# Minibinder edits against an AAA+ ATPase domain-containing protein

The target is an AAA+ ATPase domain-containing protein from Amniota.

Target sequence: MARHVFLTGPPGVGKTTLIHKASEVLKSSGVPVDGFYTEEVRQGGRRIGFDVVTLSGTRGPLSRVGLEPPPGKRECRVGQYVVDLTSFERLALPVLRNADCSSGPGQRVCIIDEIGKMELFSQPFIQAVRQTLSTPGTIILGTIPVPKGKPLALVEEIRNRKDVKVFNVNKENRNRLLPDIVTCVQSSRK

Starting binder sequence: PPSRDERIARAMMRFLYEAMREARRRRRRRGRGSEEDREDMRELRELRASMLRFMRRMMRRQQQ

Predicted starting complex, target first:
Amino acid sequence: MARHVFLTGPPGVGKTTLIHKASEVLKSSGVPVDGFYTEEVRQGGRRIGFDVVTLSGTRGPLSRVGLEPPPGKRECRVGQYVVDLTSFERLALPVLRNADCSSGPGQRVCIIDEIGKMELFSQPFIQAVRQTLSTPGTIILGTIPVPKGKPLALVEEIRNRKDVKVFNVNKENRNRLLPDIVTCVQSSRK
Amino acid sequence: PPSRDERIARAMMRFLYEAMREARRRRRRRGRGSEEDREDMRELRELRASMLRFMRRMMRRQQQ
């Protein structure tokens, strides 16, 4: 029986949109939902990076083009984007670490969009995700990248867990998956 | 009080209703028969069909 739910699929296929829709349905049904999404940031029509946006509405940078690392720190880069680890950790870690189980197993849902190359520069985030995966009171509803190139250790760990369901999102099925995703999360709450 | 399954079903129906409203608003702005309108209608039909299958599963579980 799955406990955690993840979506995977090519960039731009609609994973984040689908996670937003599922979150909306779950919240409307009375499920406690917290977590974060990532969003593109554009300037003059040109993508300059990404933000972390928590479900409470707090936001800050995940990455930017041309960002300089703090003195004495190594650059964390994915393509042309430099990751702002301090900002990411400030926003993402409290959301994951406040997932106390006060009501019993499967009582809340934690949105994590996305566990990918940028986010995985953060060792504390890796640790927090692993802890959340093992916390009886929390279900993760998240996204992971498609397997491509060098494997990301935590992503492969998640794919191989017996208690994880992965939905492969593509253009043909993205408009049909919402009930299945919500049903899977609801069943895990039992 | 409503069961967890009933709450989810009601939330799904509200979501479908709002999606239909939004598609009608976009149609009024863009006009009927545009390529964007046809895609919106296809997506709505797929969502509706999925939701009906979900609702049927929920009804069967309640009867058992």

All structures and binding outcomes here are computed predictions, untested by experiment.

## Met20Gln + Phe54Trp

Introducing Met20Gln + Phe54Trp is predicted to raise binding, and this mutant becomes the working design. Position 20, in the binder's first helix, has no stable target contact with either residue. In the second helix, Trp54 keeps phenylalanine's contact with target Pro179 and adds a hydrogen bond to Thr183, although binder Ser50 loses its bond to the target's Arg176 backbone. The indole plausibly helps by offering both a flat surface and a donor, but neither edit is tested alone.

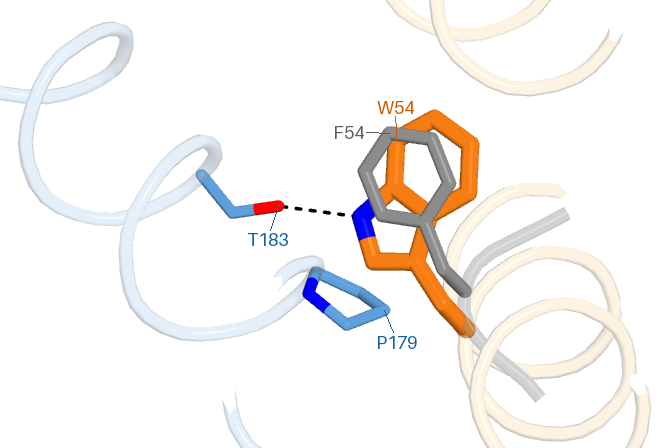
Phe54Trp beside target Pro179 and Thr183, with the old side chain gray, the new one orange and target residues blue. The close-ups each come from a single predicted structure, whose polar contacts are dashed; the discussion ignores those that don't recur across predictions.

## Ser50Asn

Ser50Asn is predicted to be strongly unfavorable for binding. Serine lies in the second helix against target Arg176 and Pro179, whereas the mutant cannot be placed reliably on the target. The site may be too tight for asparagine's larger amide.

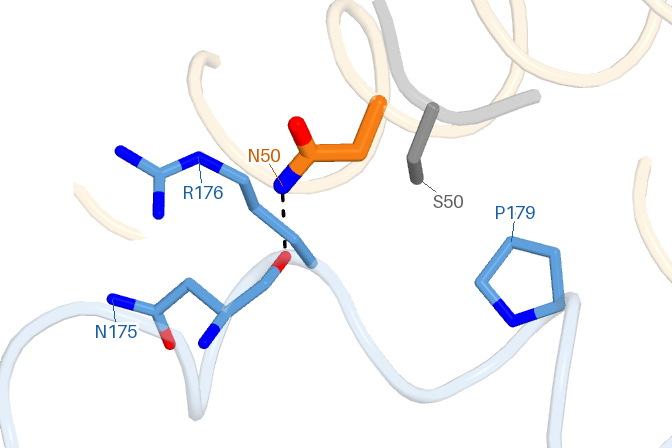
Ser50Asn with target Asn175, Arg176 and Pro179.

## Ile8Ala

With Ile8Ala, predicted binding weakens sharply. Isoleucine reaches from the first helix to target Ser29, Val182 and Gln186, and the mutant has no dependable binding mode. A lone methyl group probably leaves too much of this space unfilled.

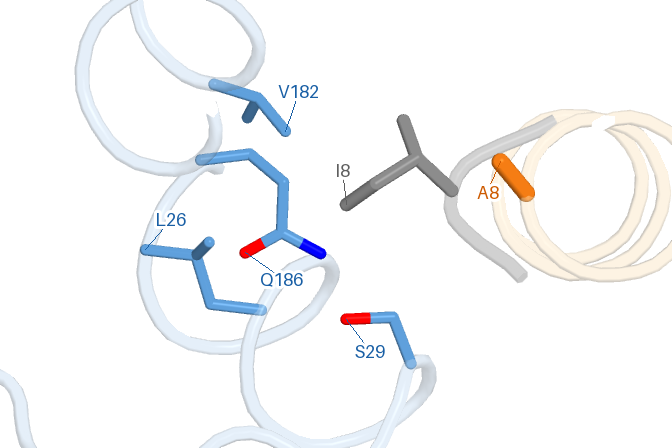
Ile8Ala overlaid on the working design's pose, with target Leu26, Ser29, Val182 and Gln186.

## Arg4His + Ala11Val

The expectation is that Arg4His + Ala11Val greatly weakens binding. In the first helix, Arg4 contacts target Gln186 and hydrogen-bonds to the Arg189 backbone, while Ala11 fits against Val25, Ser28 and Ser29. The mutant's placement is uncertain. Histidine may lack the reach, valine may crowd the target helix, or both.

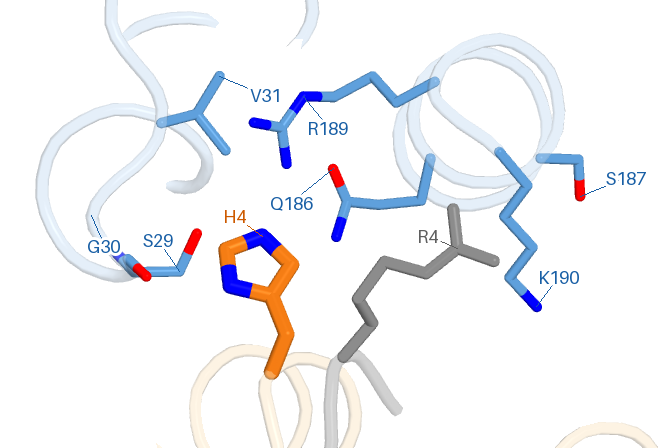
Arg4His with target Ser29, Gln186, Arg189 and Lys190.

## Glu46Lys + Ser50Tyr

The modelled effect of Glu46Lys + Ser50Tyr is to reduce binding severely. Glu46, in the second helix, hydrogen-bonds to target Asn175, and no credible complex emerges for the mutant. Lysine brings positive charge toward a loop bearing target Arg174 and Arg176, while tyrosine puts a large ring in serine's place. Either could be responsible.

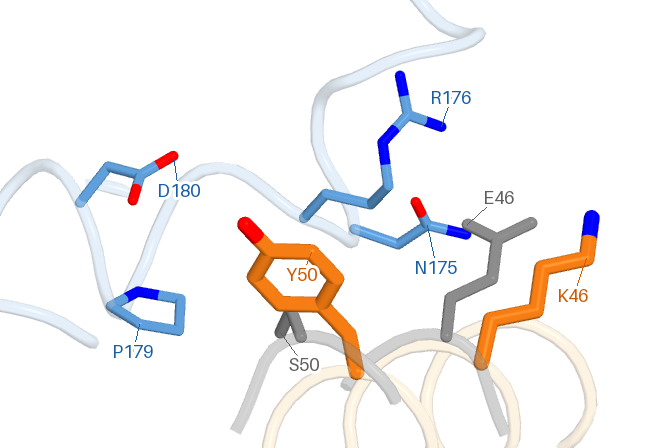
Glu46Lys + Ser50Tyr with target Asn175, Arg176, Pro179 and Asp180.

## Ile8Val + Arg14Met

Introducing Ile8Val + Arg14Met is expected to lower binding. The shorter Val8 keeps contact with target Gln186 but loses Ser29 and Val182. Farther along the first helix, methionine cannot reproduce Arg14's hydrogen bonds to the side chain and backbone of target Ser28. Both losses may contribute.

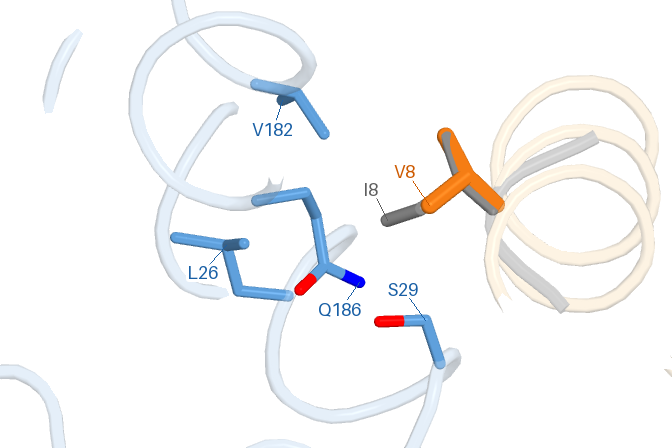
Ile8Val with target Leu26, Ser29, Val182 and Gln186.

## Met12Leu + Ser50Asp

Met12Leu + Ser50Asp is computed to be highly unfavorable for binding. Met12 extends from the first helix to target Val25 and Pro179, and Ser50 meets Pro179 from the second. The mutant finds no convincing orientation. Branched leucine may fit less easily than flexible methionine, and aspartate adds bulk and charge, but the pair does not separate these effects.

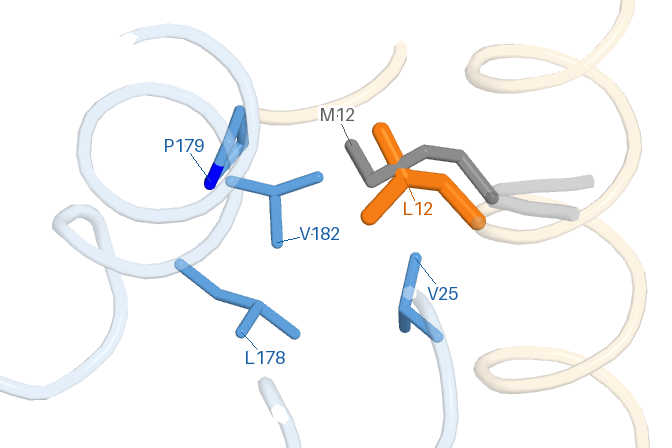
Met12Leu with target Val25, Leu178, Pro179 and Val182.

## Ser50Asp

With Ser50Asp alone, predicted binding weakens drastically. Again no reliable complex forms, despite the positive target Arg176 nearby. This edit could account for the previous result, leaving Met12Leu unresolved. Asparagine, tyrosine and aspartate are all larger than serine, suggesting limited room beside target Pro179.

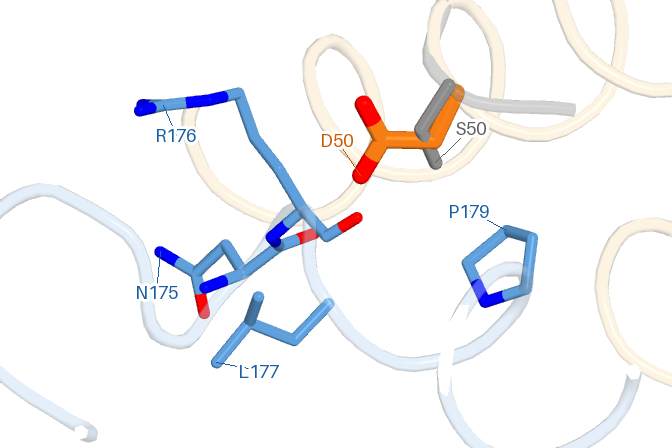
Ser50Asp overlaid on the working design's pose, with target Asn175, Arg176, Leu177 and Pro179.

## Met51Ile

The prediction is that Met51Ile greatly strengthens binding, and it joins Gln20 and Trp54 in the working design. Both residues at this second-helix position merely graze target Pro179, so direct contact does not explain the gain. Elsewhere, binder Ile8 gains target Val25 and Leu26, and binder Met12 gains Val182, while binder Arg4 no longer rests against Gln186. Isoleucine may adjust how the binder's helices sit together, seating the first more snugly on the hydrophobic patch.

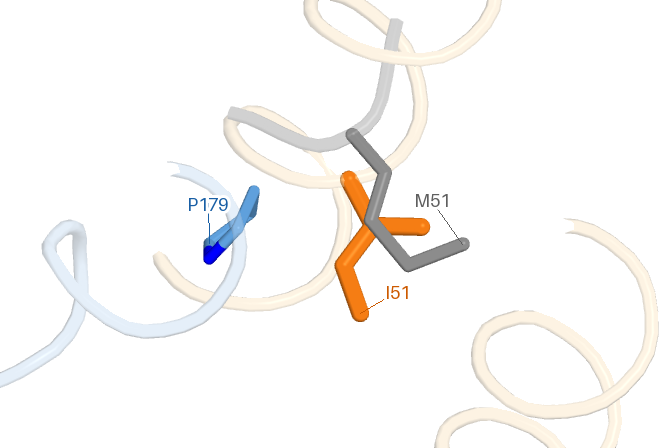
Met51Ile beside target Pro179.

## Ile8Thr + Glu18Arg

In the model, Ile8Thr + Glu18Arg leaves binding about as it was, and the pair is not carried forward. Thr8 exchanges isoleucine's contacts with target Val25, Leu26, Ser29 and Val182 for a hydrogen bond to Gln186, which binder Arg4 also leans against again. In the same helix, Glu18 has no lasting partner, whereas Arg18 forms a salt bridge with target Glu24. These polar gains may offset the lost hydrophobic contact.

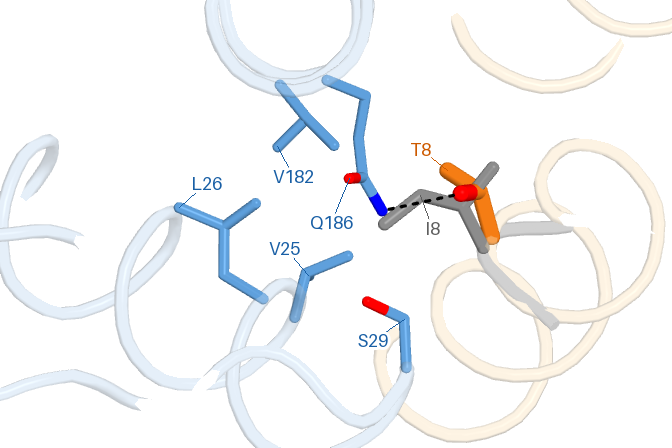
Ile8Thr with target Val25, Leu26, Ser29, Val182 and Gln186.

## Arg4Gln + Glu46His

Introducing Arg4Gln + Glu46His is predicted to lower binding substantially. Arg4 hydrogen-bonds to the backbone of target Gln186, Arg189 and Lys190, whereas glutamine only brushes that region. His46 gives up the bond to target Asn175 and lies against Arg176. Binder Ser50 also loses target Pro179. A new salt bridge from binder Asp5 to target Lys190 apparently cannot compensate.

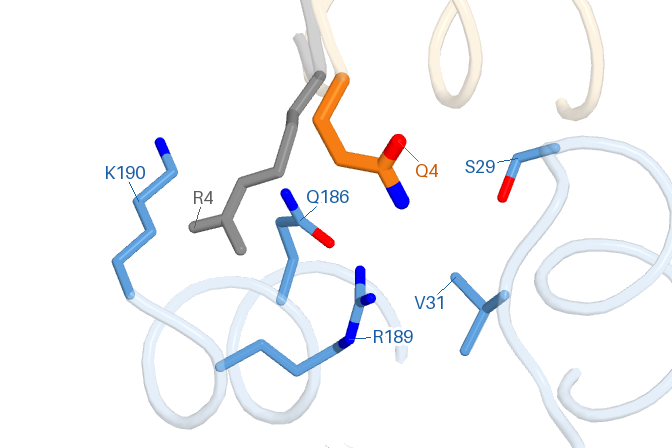
Arg4Gln with target Ser29, Val31, Gln186, Arg189 and Lys190.

## Phe15Arg + Glu46Asp

Phe15Arg + Glu46Asp is expected to be very unfavorable for binding. Phe15, in the first helix, covers target Lys21, Glu24, Val25 and Leu178, and the mutant's position is unresolved. Arginine would put charge against a partly hydrophobic surface, while aspartate keeps glutamate's charge but may fall short of target Asn175.

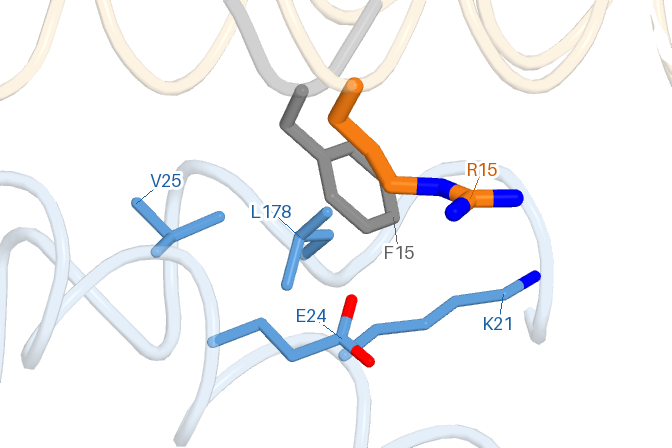
Phe15Arg with target Lys21, Glu24, Val25 and Leu178.

## Glu39Ile + Ile51Leu

With Glu39Ile + Ile51Leu, modelled binding weakens steeply. No trustworthy arrangement is found for the mutant. Isoleucine cannot maintain the salt bridge from Glu39, in the second helix, to target Arg174. Leucine's different branching might also undo the fit gained with Ile51, though the two effects remain entangled.

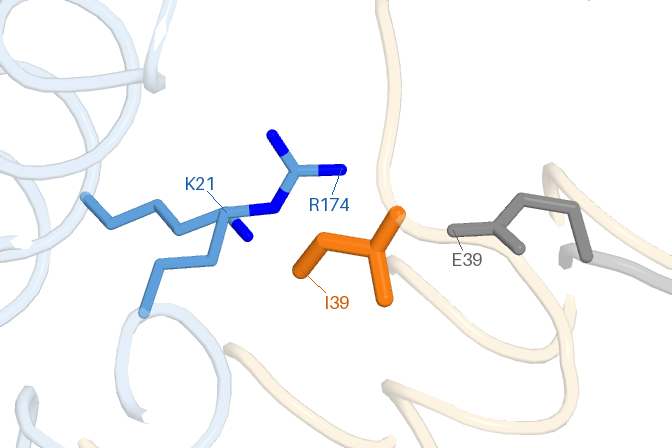
Glu39Ile overlaid on the working design's pose, with target Lys21 and Arg174.

## Ala11Phe + Leu47His

The expectation is that Ala11Phe + Leu47His severely weakens binding. Ala11 sits close to target Val25, Ser28 and Ser29, while Leu47, in the second helix, lightly touches Asn175 and Leu178. The mutant cannot be positioned with assurance. As with valine, crowding at position 11 is plausible, but the more polar His47 may also matter.

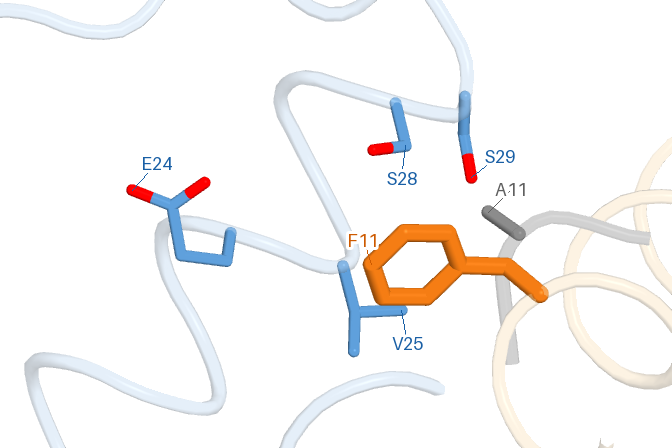
Ala11Phe with target Glu24, Val25, Ser28 and Ser29.

## Arg38Gln

The computed effect of Arg38Gln is to leave binding essentially as it was, and the working design keeps arginine. Neither residue at this second-helix position contacts the target consistently, which probably explains why the charge is dispensable.

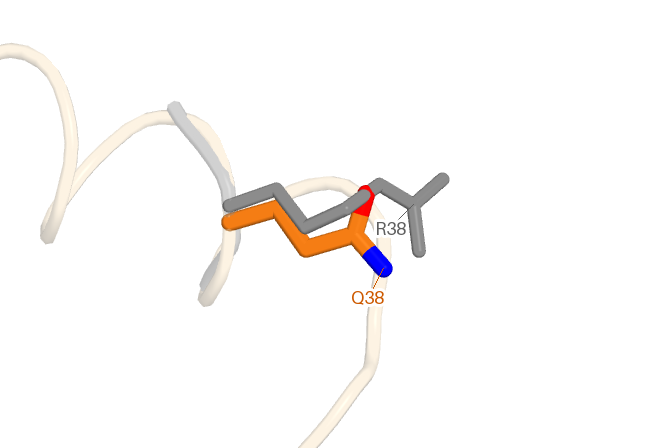
Arg38Gln, with no target residue close enough to be drawn.

## Arg53Leu

Introducing Arg53Leu is predicted to leave binding roughly intact, and the edit is not retained. Arg53, in the second helix, only skims target Arg176, and leucine has no persistent contact. So marginal an encounter between like charges presumably contributes little.

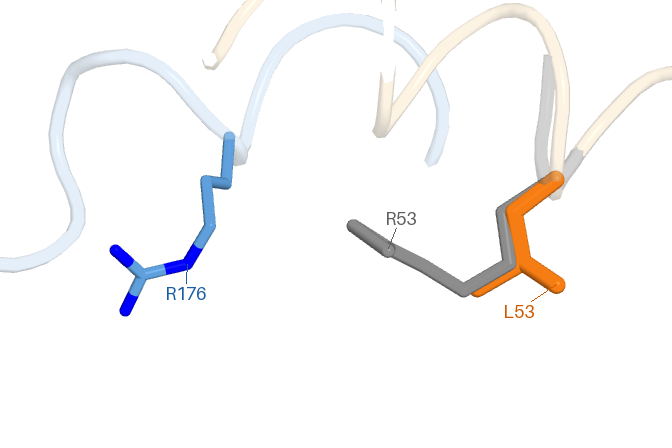
Arg53Leu near target Arg176.

## Phe15Tyr

Phe15Tyr is predicted to be unfavorable for binding. Tyrosine retains the ring's contacts with target Lys21, Glu24, Val25 and Leu178. However, binder Ile8 loses target Val25 and Leu26, and binder Glu43 loses its salt bridge to Arg174. Accommodating the hydroxyl may shift the binder enough to loosen these distant contacts.

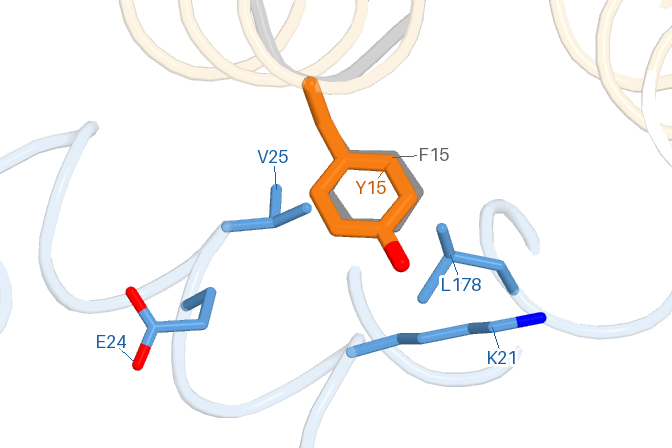
Phe15Tyr with target Lys21, Glu24, Val25 and Leu178.

## The final design

The best design carries Met20Gln + Met51Ile + Phe54Trp. Its interface is modelled with confidence, and its predicted binding is far better than that of the starting design.

Final binder sequence: PPSRDERIARAMMRFLYEAQREARRRRRRRGRGSEEDREDMRELRELRASILRWMRRMMRRQQQ

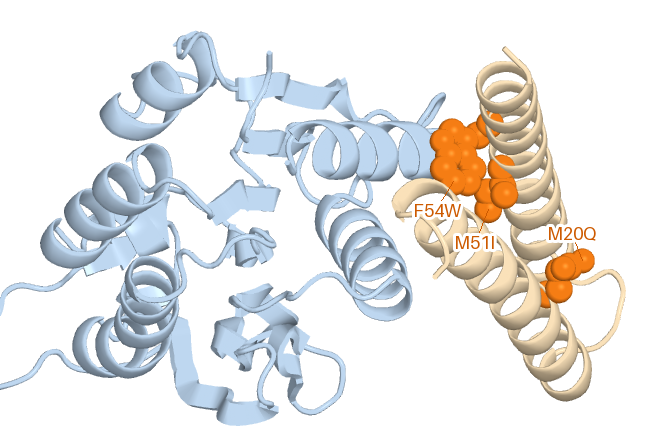
The final complex, with the target pale blue, the binder pale orange and side chains that differ from the start as orange spheres.

## What the target asks of a binder

The predictions favor hydrophobic side chains over target Val25, Leu26, Leu178, Pro179 and Val182, supplied by binder Ile8, Met12 and Phe15. Position 8 appears to need more bulk than alanine, although threonine is tolerated alongside Arg18, and position 15 does best with phenylalanine. Isoleucine at 51 is the one improvement traced to a single edit, and it seems to act indirectly. Trp54 offers a ring to target Pro179 and a hydrogen bond to Thr183.

Around this core, the favored design places arginines at binder positions 4, 7 and 14 to donate hydrogen bonds to the target backbone. Binder Glu39, Glu43 and Glu46 face target Arg174 and Asn175, and binder Arg57 pairs with target Asp180. Evidence for these polar residues comes from paired edits or modelled contacts alone. Binder positions 38 and 53 tolerate the substitutions tried.

The predictions argue against enlarging Ser50, trimming Ile8 to alanine or adding a polar group at position 15. Less directly, they also discourage enlarging Ala11, shortening Arg4 and replacing the glutamates at 39 and 46.